An arginine, flanked along its helix by two glutamates, is the most distinctive residue at the site considered here on shikimate kinase from Vampirovibrio. A glycine-rich loop and several aromatic side chains lie nearby. The binder is a nanobody, numbered sequentially along its chain rather than by an antibody scheme. Every structure and binding outcome below is a prediction, with no measured affinity behind it.

Target sequence: MNPSAPDPKTLKPSRIYLTGFMGAGKSTIGKILAQRMGYRFYDTDHLVVKGFHKPMSAIFAENGEAAFRKAELMVLKELAQRHQVIISTGGGTLVRDETFQIARQSGQLIYLRAPVSDLYERVIFSPKDRPQVDVPEEEATFRAYFEQRRHYYEQADLTVDTVHRKPDDVVQEILRKLSLEALDHA

Starting nanobody: QVKLQESGGGLVQPGGSLRLSCASSVPNFKRNSMGWYRQAPGKQRELVAGISSGGSTNYADSVKGRFTISRDDAKNTVFLQMNSLTTEDTAVYYCNAFMLIPNAPFRYWGQGTQVTVSS

The two are predicted to dock like this:
Amino acid sequence: MNPSAPDPKTLKPSRIYLTGFMGAGKSTIGKILAQRMGYRFYDTDHLVVKGFHKPMSAIFAENGEAAFRKAELMVLKELAQRHQVIISTGGGTLVRDETFQIARQSGQLIYLRAPVSDLYERVIFSPKDRPQVDVPEEEATFRAYFEQRRHYYEQADLTVDTVHRKPDDVVQEILRKLSLEALDHA
Amino acid sequence: QVKLQESGGGLVQPGGSLRLSCASSVPNFKRNSMGWYRQAPGKQRELVAGISSGGSTNYADSVKGRFTISRDDAKNTVFLQMNSLTTEDTAVYYCNAFMLIPNAPFRYWGQGTQVTVSS
């Protein structure tokens, strides 16, 4: 069955992909959503890291971005064959035509959105490490990465804002937008 | 695996100077922003000085004109020159490395070195 074909609303979509920029809370939201739906949870970055047996920063530094992106594509192709899954993706994962089309053609794509300034604060600063001064070059690079990718995020099937919200409330909105609020079991 | 190792801390009189060093094994040191943070007893950790991968610096207001951050990319080392020390500068000083890669930010911390300015 082609997942992109129009049909009446189903009880549960078979695959849900979470997309959005770094700091959007994709893994936190994804885990809760998977628990609520009785689905398996996967994180594409974690699976790529597991395959290389070293941290992501070392993969980029030693093997290069192209090697990371090749492994990332292979992980996505595998996950697209799984059923009853929530897939959290990295901020750079579903922003290329090939990876975007895999997710779009094989499941529901949900953009977890927040203003770029809020995302920057989440990834640069913790509450314990709130600095008195900015690091301006890093913010400019962060914003540039976001702007290069935003148009892919905006093509998601659904968009849910996350700023100043509890994860459970975000998950509840996702379930409502998918018409799954009344699900008892999978 | 990745280590940031601070050195150069110790006991110093008010008005004195210390130079802190941080030796780093972070991947791709040249691409990292480096920083010095400090934490006094009972207080939150605060940024003292930062230096970008491009060499741009910034400082907390409380240390401007007294402290100078610098880096040596050939030796994978960042420094903090601390002059005109006061008892308010007493804290554990932590080295920090930060890098954005396309999928995620990465931040690494050292174990810290104690600086004590005794009156």
């Amino acid at each position: 069955m082609n997942p992109s074909a129009p049909d009446p609303k189903t009880l549960k979509p078979s695959r849900i992909y979470l997309t959005g920029f770094m700091g959007a809370g994709k893994s936190t939201i994804g885990k809760i959503l998977a628990q609520r739906m009785g689905y398996r949870f996967y994180d594409t970055d974690h699976l790529v890291v597991k395959g290389f047996h070293k941290p992501m920063s070392a993969i980029f530094a030693e093997n290069g971005e192209a090697a990371f992106r090749k492994a990332e594509l292979m992980v996505l192709k595998e996950l697209a064959q799984r059923h009853q899954v929530i897939i959290s993706t990295g901020g750079g994962t579903l922003v290329r035509d090939e990876t975007f089309q895999i997710a779009r053609q094989s499941g529901q794509l949900i953009y977890l959105r927040a203003p770029v300034s809020d995302l920057y604060e989440r990834v640069i600063f913790s509450p314990k490490d709130r600095p008195q001064v900015d690091v301006p070059e890093e913010e400019a690079t962060f914003r540039a990465y976001f702007e290069q990718r935003r148009h892919y995020y905006e093509q998601a099937d659904l968009t849910v804002d996350t700023v100043h919200r509890k994860p459970d409330d975000v998950v509840q909105e996702i379930l409502r937008k998918l018409s799954l609020e009344a699900l008892d079991h999978a | 695996q990745v280590k940031l190792q601070e050195s150069g801390g110790g006991l110093v009189q008010p008005g004195g100077s210390l130079r802190l060093s941080c030796a780093s094994s972070v991947p791709n040191f040249k691409r990292n922003s480096m920083g010095w943070y400090r934490q006094a007893p009972g207080k939150q950790r605060e940024l003292v000085a930062g230096i970008s991968s491009g060499g741009s610096t910034n400082y907390a207001d409380s240390v401007k004109g007294r402290f100078t951050i610098s880096r040596d990319d050939a030796k994978n080392t960042v420094f903090l020159q601390m002059n005109s020390l006061t008892t308010e500068d007493t804290a554990v000083y932590y080295c920090n490395a930060f890098m954005l890669i396309p999928n995620a930010p990465f931040r690494y911390w050292g174990q810290g070195t104690q600086v004590t300015v005794s009156s």

The starting design has no reliable modelled placement on the kinase and serves as the first running best.

## Mutant 1: S33D+G54A

S33D adds a negative charge to CDR1, and G54A a methyl group to CDR2. Neither original residue has an established contact. Predicted affinity decreases, and both mutations are dropped. With the mutant also unplaced, no contact explains the decline.

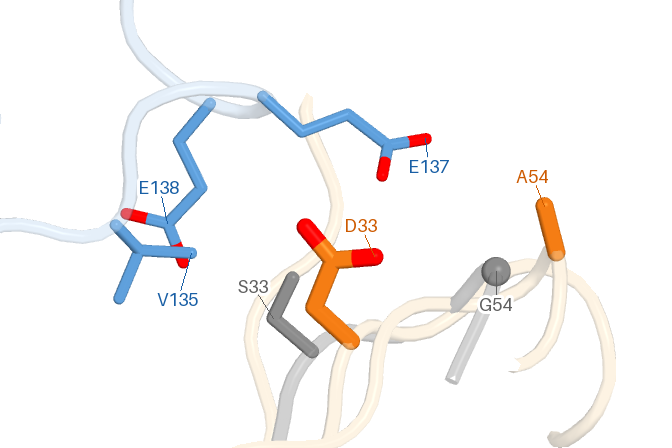
S33D+G54A near target V135, E137 and E138, with old side chains gray, new ones orange and target residues blue. Only one of the repeated predictions is pictured each time, with dashes for its possible hydrogen bonds; the description keeps to bonds found in a majority of the models.

## Mutant 2: N28T+Y59K

N28T puts a branched alcohol in CDR1, while Y59K exchanges a CDR2 ring for a positive charge, again at positions without known partners. Predicted affinity is essentially unchanged, so the starting design stays. The binding mode remains unresolved.

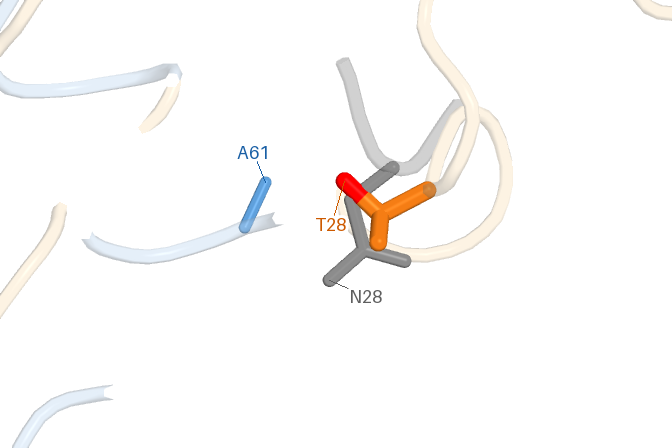
N28T beside target A61.

## Mutant 3: P27Y

Tyrosine replaces a CDR1 proline that has no assignable contacts. The mutant comes out ahead in the prediction and becomes the running best. The nanobody now has a credible pose, with Y27 resting on target S57 and A58. These small residues plausibly leave a surface that a flat ring can cover.

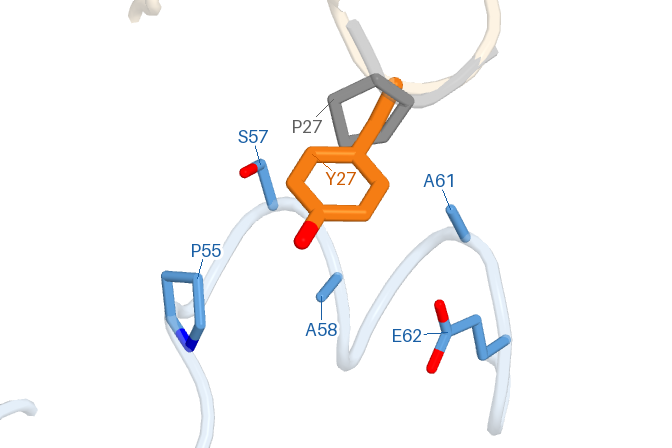
P27Y with target P55, S57, A58, A61 and E62.

## Mutant 4: S52M+P102D

In CDR2, S52 hydrogen-bonds to target E137. In CDR3, P102 lies against target F60, and its backbone hydrogen-bonds to target R149. With methionine and aspartate in their respective places, predicted affinity decreases sharply, and the pair is discarded. The pose becomes uncertain, and this mutant alone cannot say which mutation is responsible.

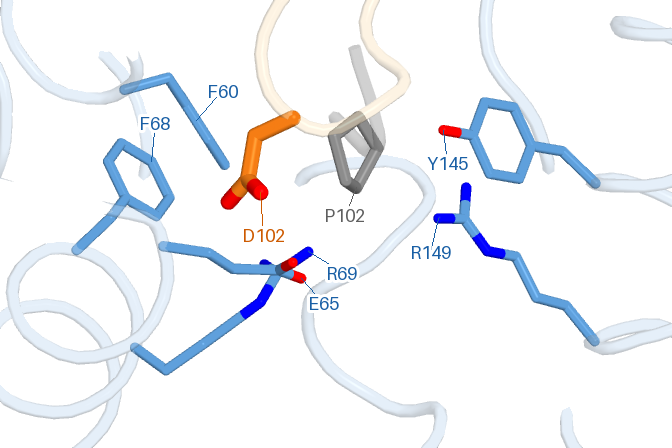
P102D laid onto the earlier design's pose, with target F60, E65, F68, R69, Y145 and R149.

## Mutant 5: N103Y

N103Y enlarges a CDR3 residue that hydrogen-bonds to target D45, R69 and E72 and touches F68. The mutant falls far behind the running best in the prediction. It has no dependable pose, suggesting that tyrosine, presented by this version of the loop, cannot replace the amide's polar network.

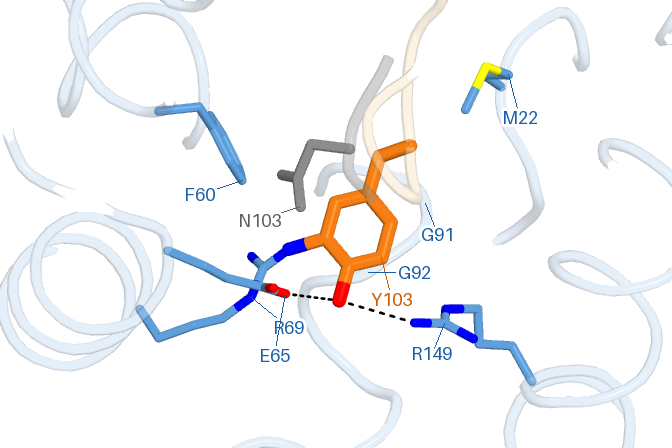
N103Y with target M22, F60, E65, R69, G91, G92 and R149.

## Mutant 6: N103V

Valine now replaces the same asparagine, with its bonds to target D45, R69 and E72. Predicted affinity decreases, though less severely, and N103 is retained. The model cannot place this mutant with confidence, perhaps because a hydrocarbon side chain offers those charged groups no hydrogen bonds.

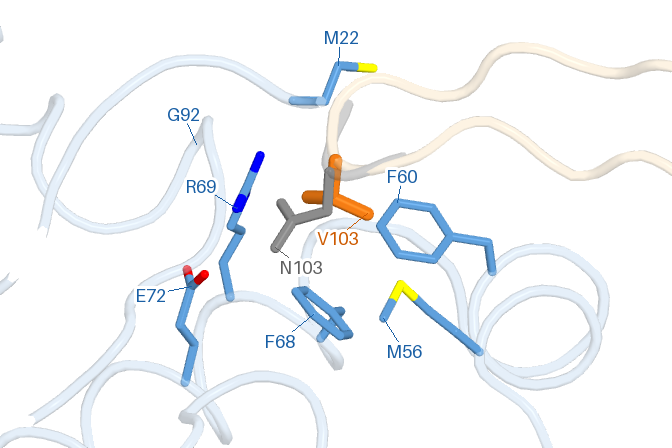
N103V with target M22, M56, F60, F68, R69, E72 and G92.

## Mutant 7: P102D

Aspartate alone replaces the CDR3 proline that contacts target F60 and R149. Predicted affinity increases greatly, making this the running best. In a shifted pose, D102 forms salt bridges with target R69 and R149, and packs against G92 while hydrogen-bonding to its backbone. The arginines probably outweigh repulsion from target D45 and E72 nearby.

Elsewhere, binder Y27 leaves target A58 and gains G64, binder R31 pairs with target E65, and binder S33 meets target T141. Binder S52 loses its hydrogen bond to E137, and N103 its contact with F68. Mutant 4 differs from this design only by S52M, which implicates the methionine in that result.

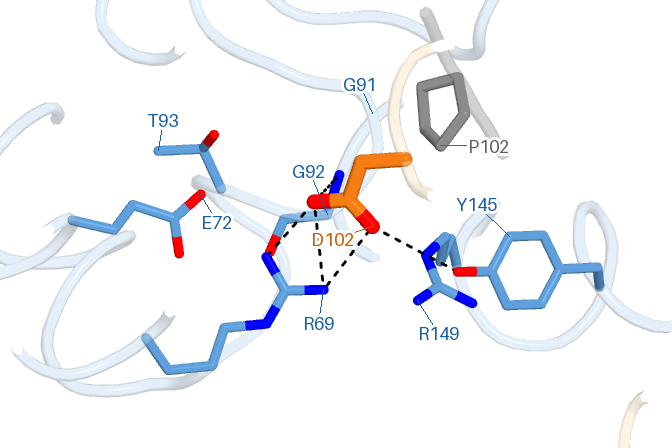
P102D with the old binder laid onto the new pose, among target R69, E72, G91, G92, T93, Y145 and R149.

## Mutant 8: N103Y

Tyrosine is introduced next to D102, replacing an asparagine that now touches only target M56. A large decrease in predicted affinity follows, and the mutation is dropped. No trustworthy pose emerges. The modest contact at stake hardly explains this, so the loop as it stands may be unable to seat the ring.

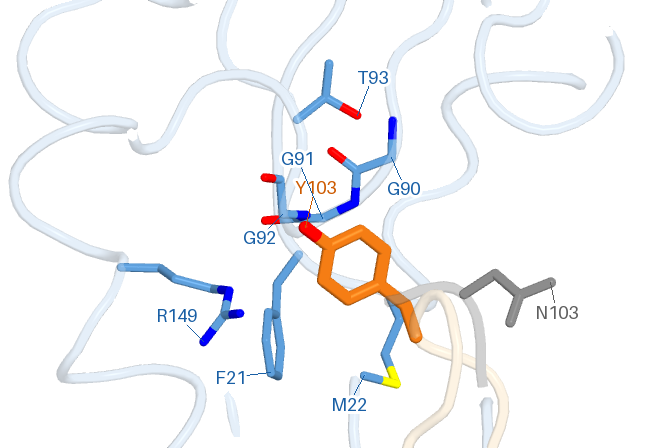
N103Y laid onto the earlier design's pose, with target F21, M22, G90, G91, G92, T93 and R149.

## Mutant 9: N103V

Valine takes the place of N103, the neighbor of target M56, in the D102 background. This mutant comes out well behind in the prediction and is set aside. V103 touches target M56 and D45, while binder S33 and S53 lose their packing on target T141. A nonpolar group against a carboxylate may be costly, as may those distant losses.

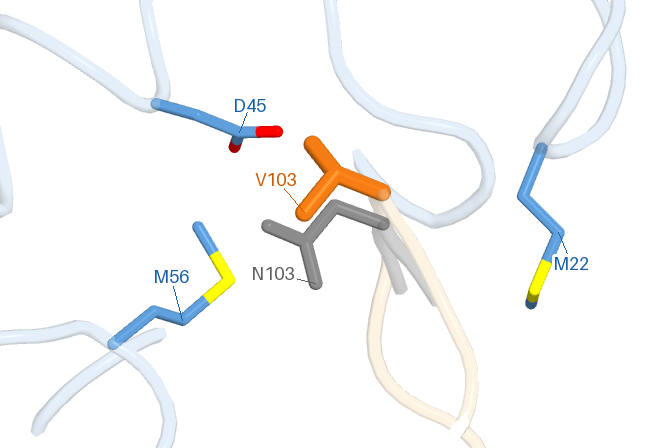
N103V with target M22, D45 and M56.

## Mutant 10: F98L+L100I

Within CDR3, F98 contacts target I124 and E138, and L100 nestles among target M22, T141, F142 and Y145. F98L removes a ring, and L100I moves a branch toward the backbone. Predicted affinity decreases steeply, so neither is kept. The loss of a defined pose suggests that shape matters as well as hydrophobicity, although the two effects cannot be separated.

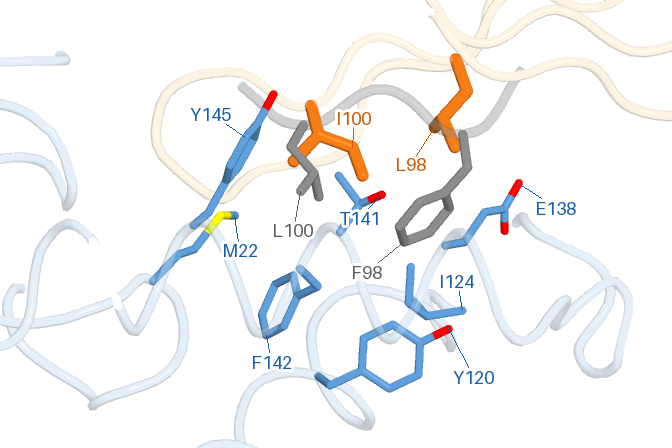
F98L+L100I with target M22, Y120, I124, E138, T141, F142 and Y145.

## Mutant 11: R107Y

R107Y substitutes a neutral ring for the CDR3 arginine that forms a salt bridge with target E138. The prediction puts the mutant far behind, and arginine stays. The complex is no longer reliably modelled, consistent with the charge pair helping to anchor the loop.

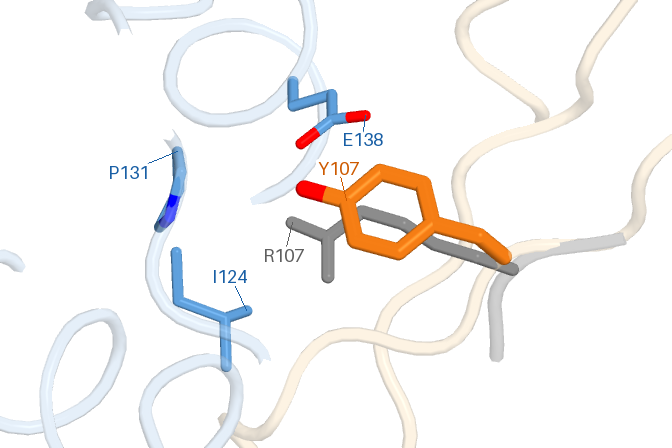
R107Y laid onto the earlier design's pose, with target I124, P131 and E138.

## Mutant 12: S52L

Leucine replaces the CDR2 serine, which currently lies against target E137. Predicted affinity decreases substantially, leaving the running best as it was. No convincing placement is found. Like methionine, leucine probably brings too much nonpolar bulk next to the glutamate.

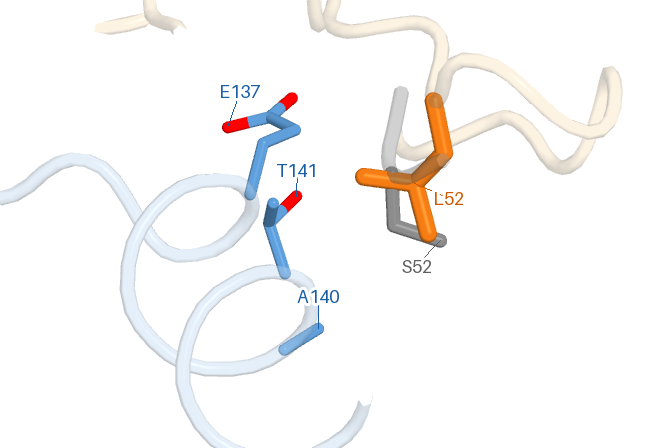
S52L with target E137, A140 and T141.

## Mutant 13: S52T

S52T preserves the hydroxyl beside target E137 and adds a methyl group. The mutant trails by a wide margin in the prediction and is not adopted. Its pose is also uncertain. Every replacement tried here is larger than serine, so limited room is the simplest inference.

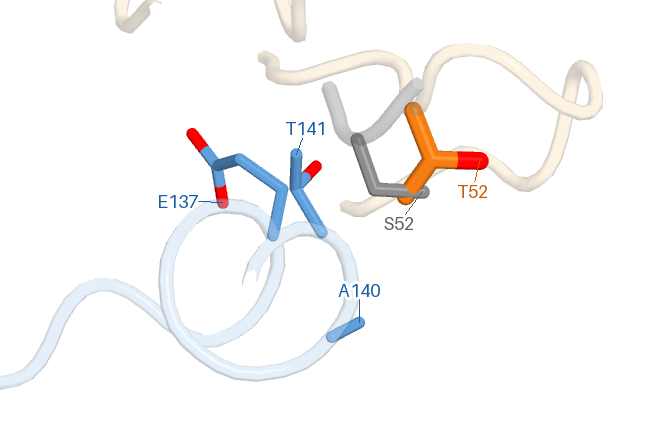
S52T with target E137, A140 and T141.

## Mutant 14: L100H

Histidine replaces the CDR3 leucine that touches target M22, T141, F142 and Y145. There is a large decrease in predicted affinity, and leucine remains. The nanobody loses its defined position, probably because a flat, polar ring fits this largely hydrophobic patch poorly.

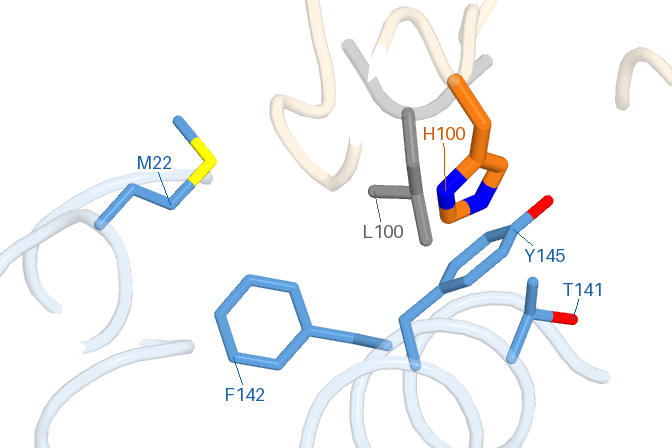
L100H with target M22, T141, F142 and Y145.

## Mutant 15: I101T+N103Y

These mutations flank D102 in CDR3, where I101 contacts target M56, S57 and F60, and N103 contacts M56. Predicted affinity increases, and the pair enters the running best. The pose shifts, leaving T101 touching only F60. Y103 packs against target M56, F60, F68, R69, E72, G90 and G92, and hydrogen-bonds to R69, E72 and the G92 backbone.

Binder V26 and Y27 gain contact with target A61, Y27 partly through a hydrogen bond between backbones. Binder R31 loses its salt bridge to target E65, and S33 and S53 release target T141.

Only I101T separates this design from mutant 8. The smaller threonine plausibly lets the loop seat the tyrosine, whose ring and hydroxyl suit a partly aromatic, partly charged pocket. The effect of I101T without Y103 is untested.

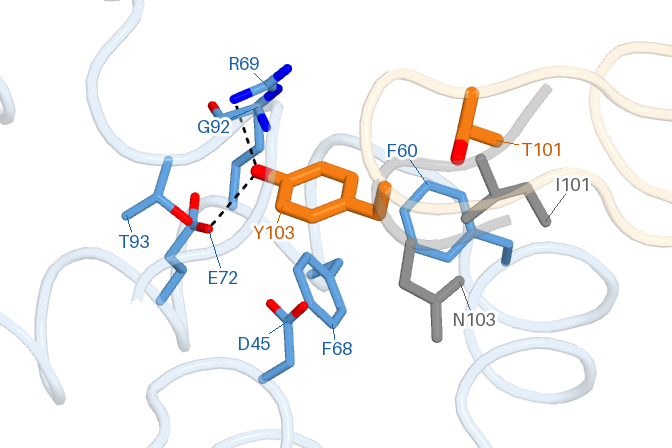
I101T+N103Y with target D45, F60, F68, R69, E72, G92 and T93.

## Mutant 16: A104G

A104G removes the methyl group from a CDR3 residue that just grazes target M22. The mutant comes out behind in the prediction, so alanine is kept. Glycine grazes M22 too, and contacts therefore offer no explanation. Greater loop flexibility is one possibility.

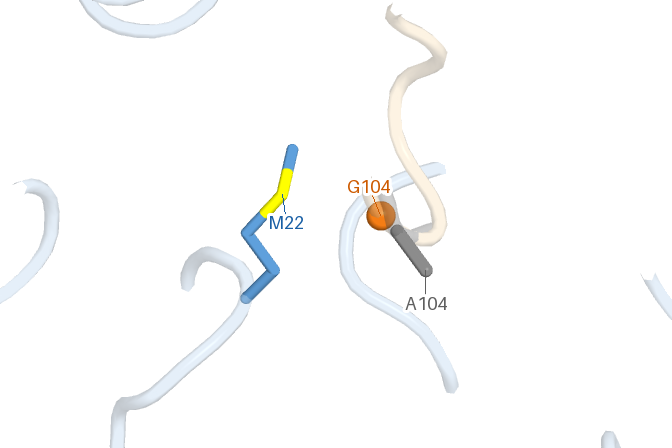
A104G beside target M22.

## What the target asks of a binder

The best design overall is mutant 15, carrying P27Y+I101T+P102D+N103Y. Its predicted affinity is far above that of the start, and its interface is modelled with moderate confidence.

Final nanobody: QVKLQESGGGLVQPGGSLRLSCASSVYNFKRNSMGWYRQAPGKQRELVAGISSGGSTNYADSVKGRFTISRDDAKNTVFLQMNSLTTEDTAVYYCNAFMLTDYAPFRYWGQGTQVTVSS

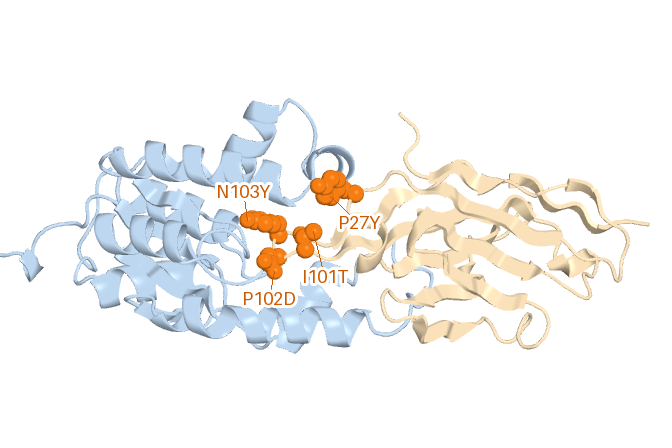
The final complex, with the target pale blue, the binder pale orange and side chains that differ from the start as orange spheres.

The predictions favor an interface centered on CDR3. Binder position 102 calls for a carboxylate that reaches target R69 and R149, despite the nearby E65. Position 103 suits a tyrosine that packs against target F60 and F68 and bonds to R69, E72 and G92, provided threonine accompanies it at 101. Leucine at 100 fits against target T141, F142 and Y145, and arginine at 107 pairs with target E138. Outside CDR3, tyrosine at 27 covers the target's surface around A61 and G64, while a small serine at 52 hydrogen-bonds to target E137.

The predictions argue against enlarging binder position 52, placing histidine at 100, reshaping F98 and L100 together, removing the charge at 107 or introducing glycine at 104. At 103, they disfavor both valine and tyrosine while isoleucine occupies 101.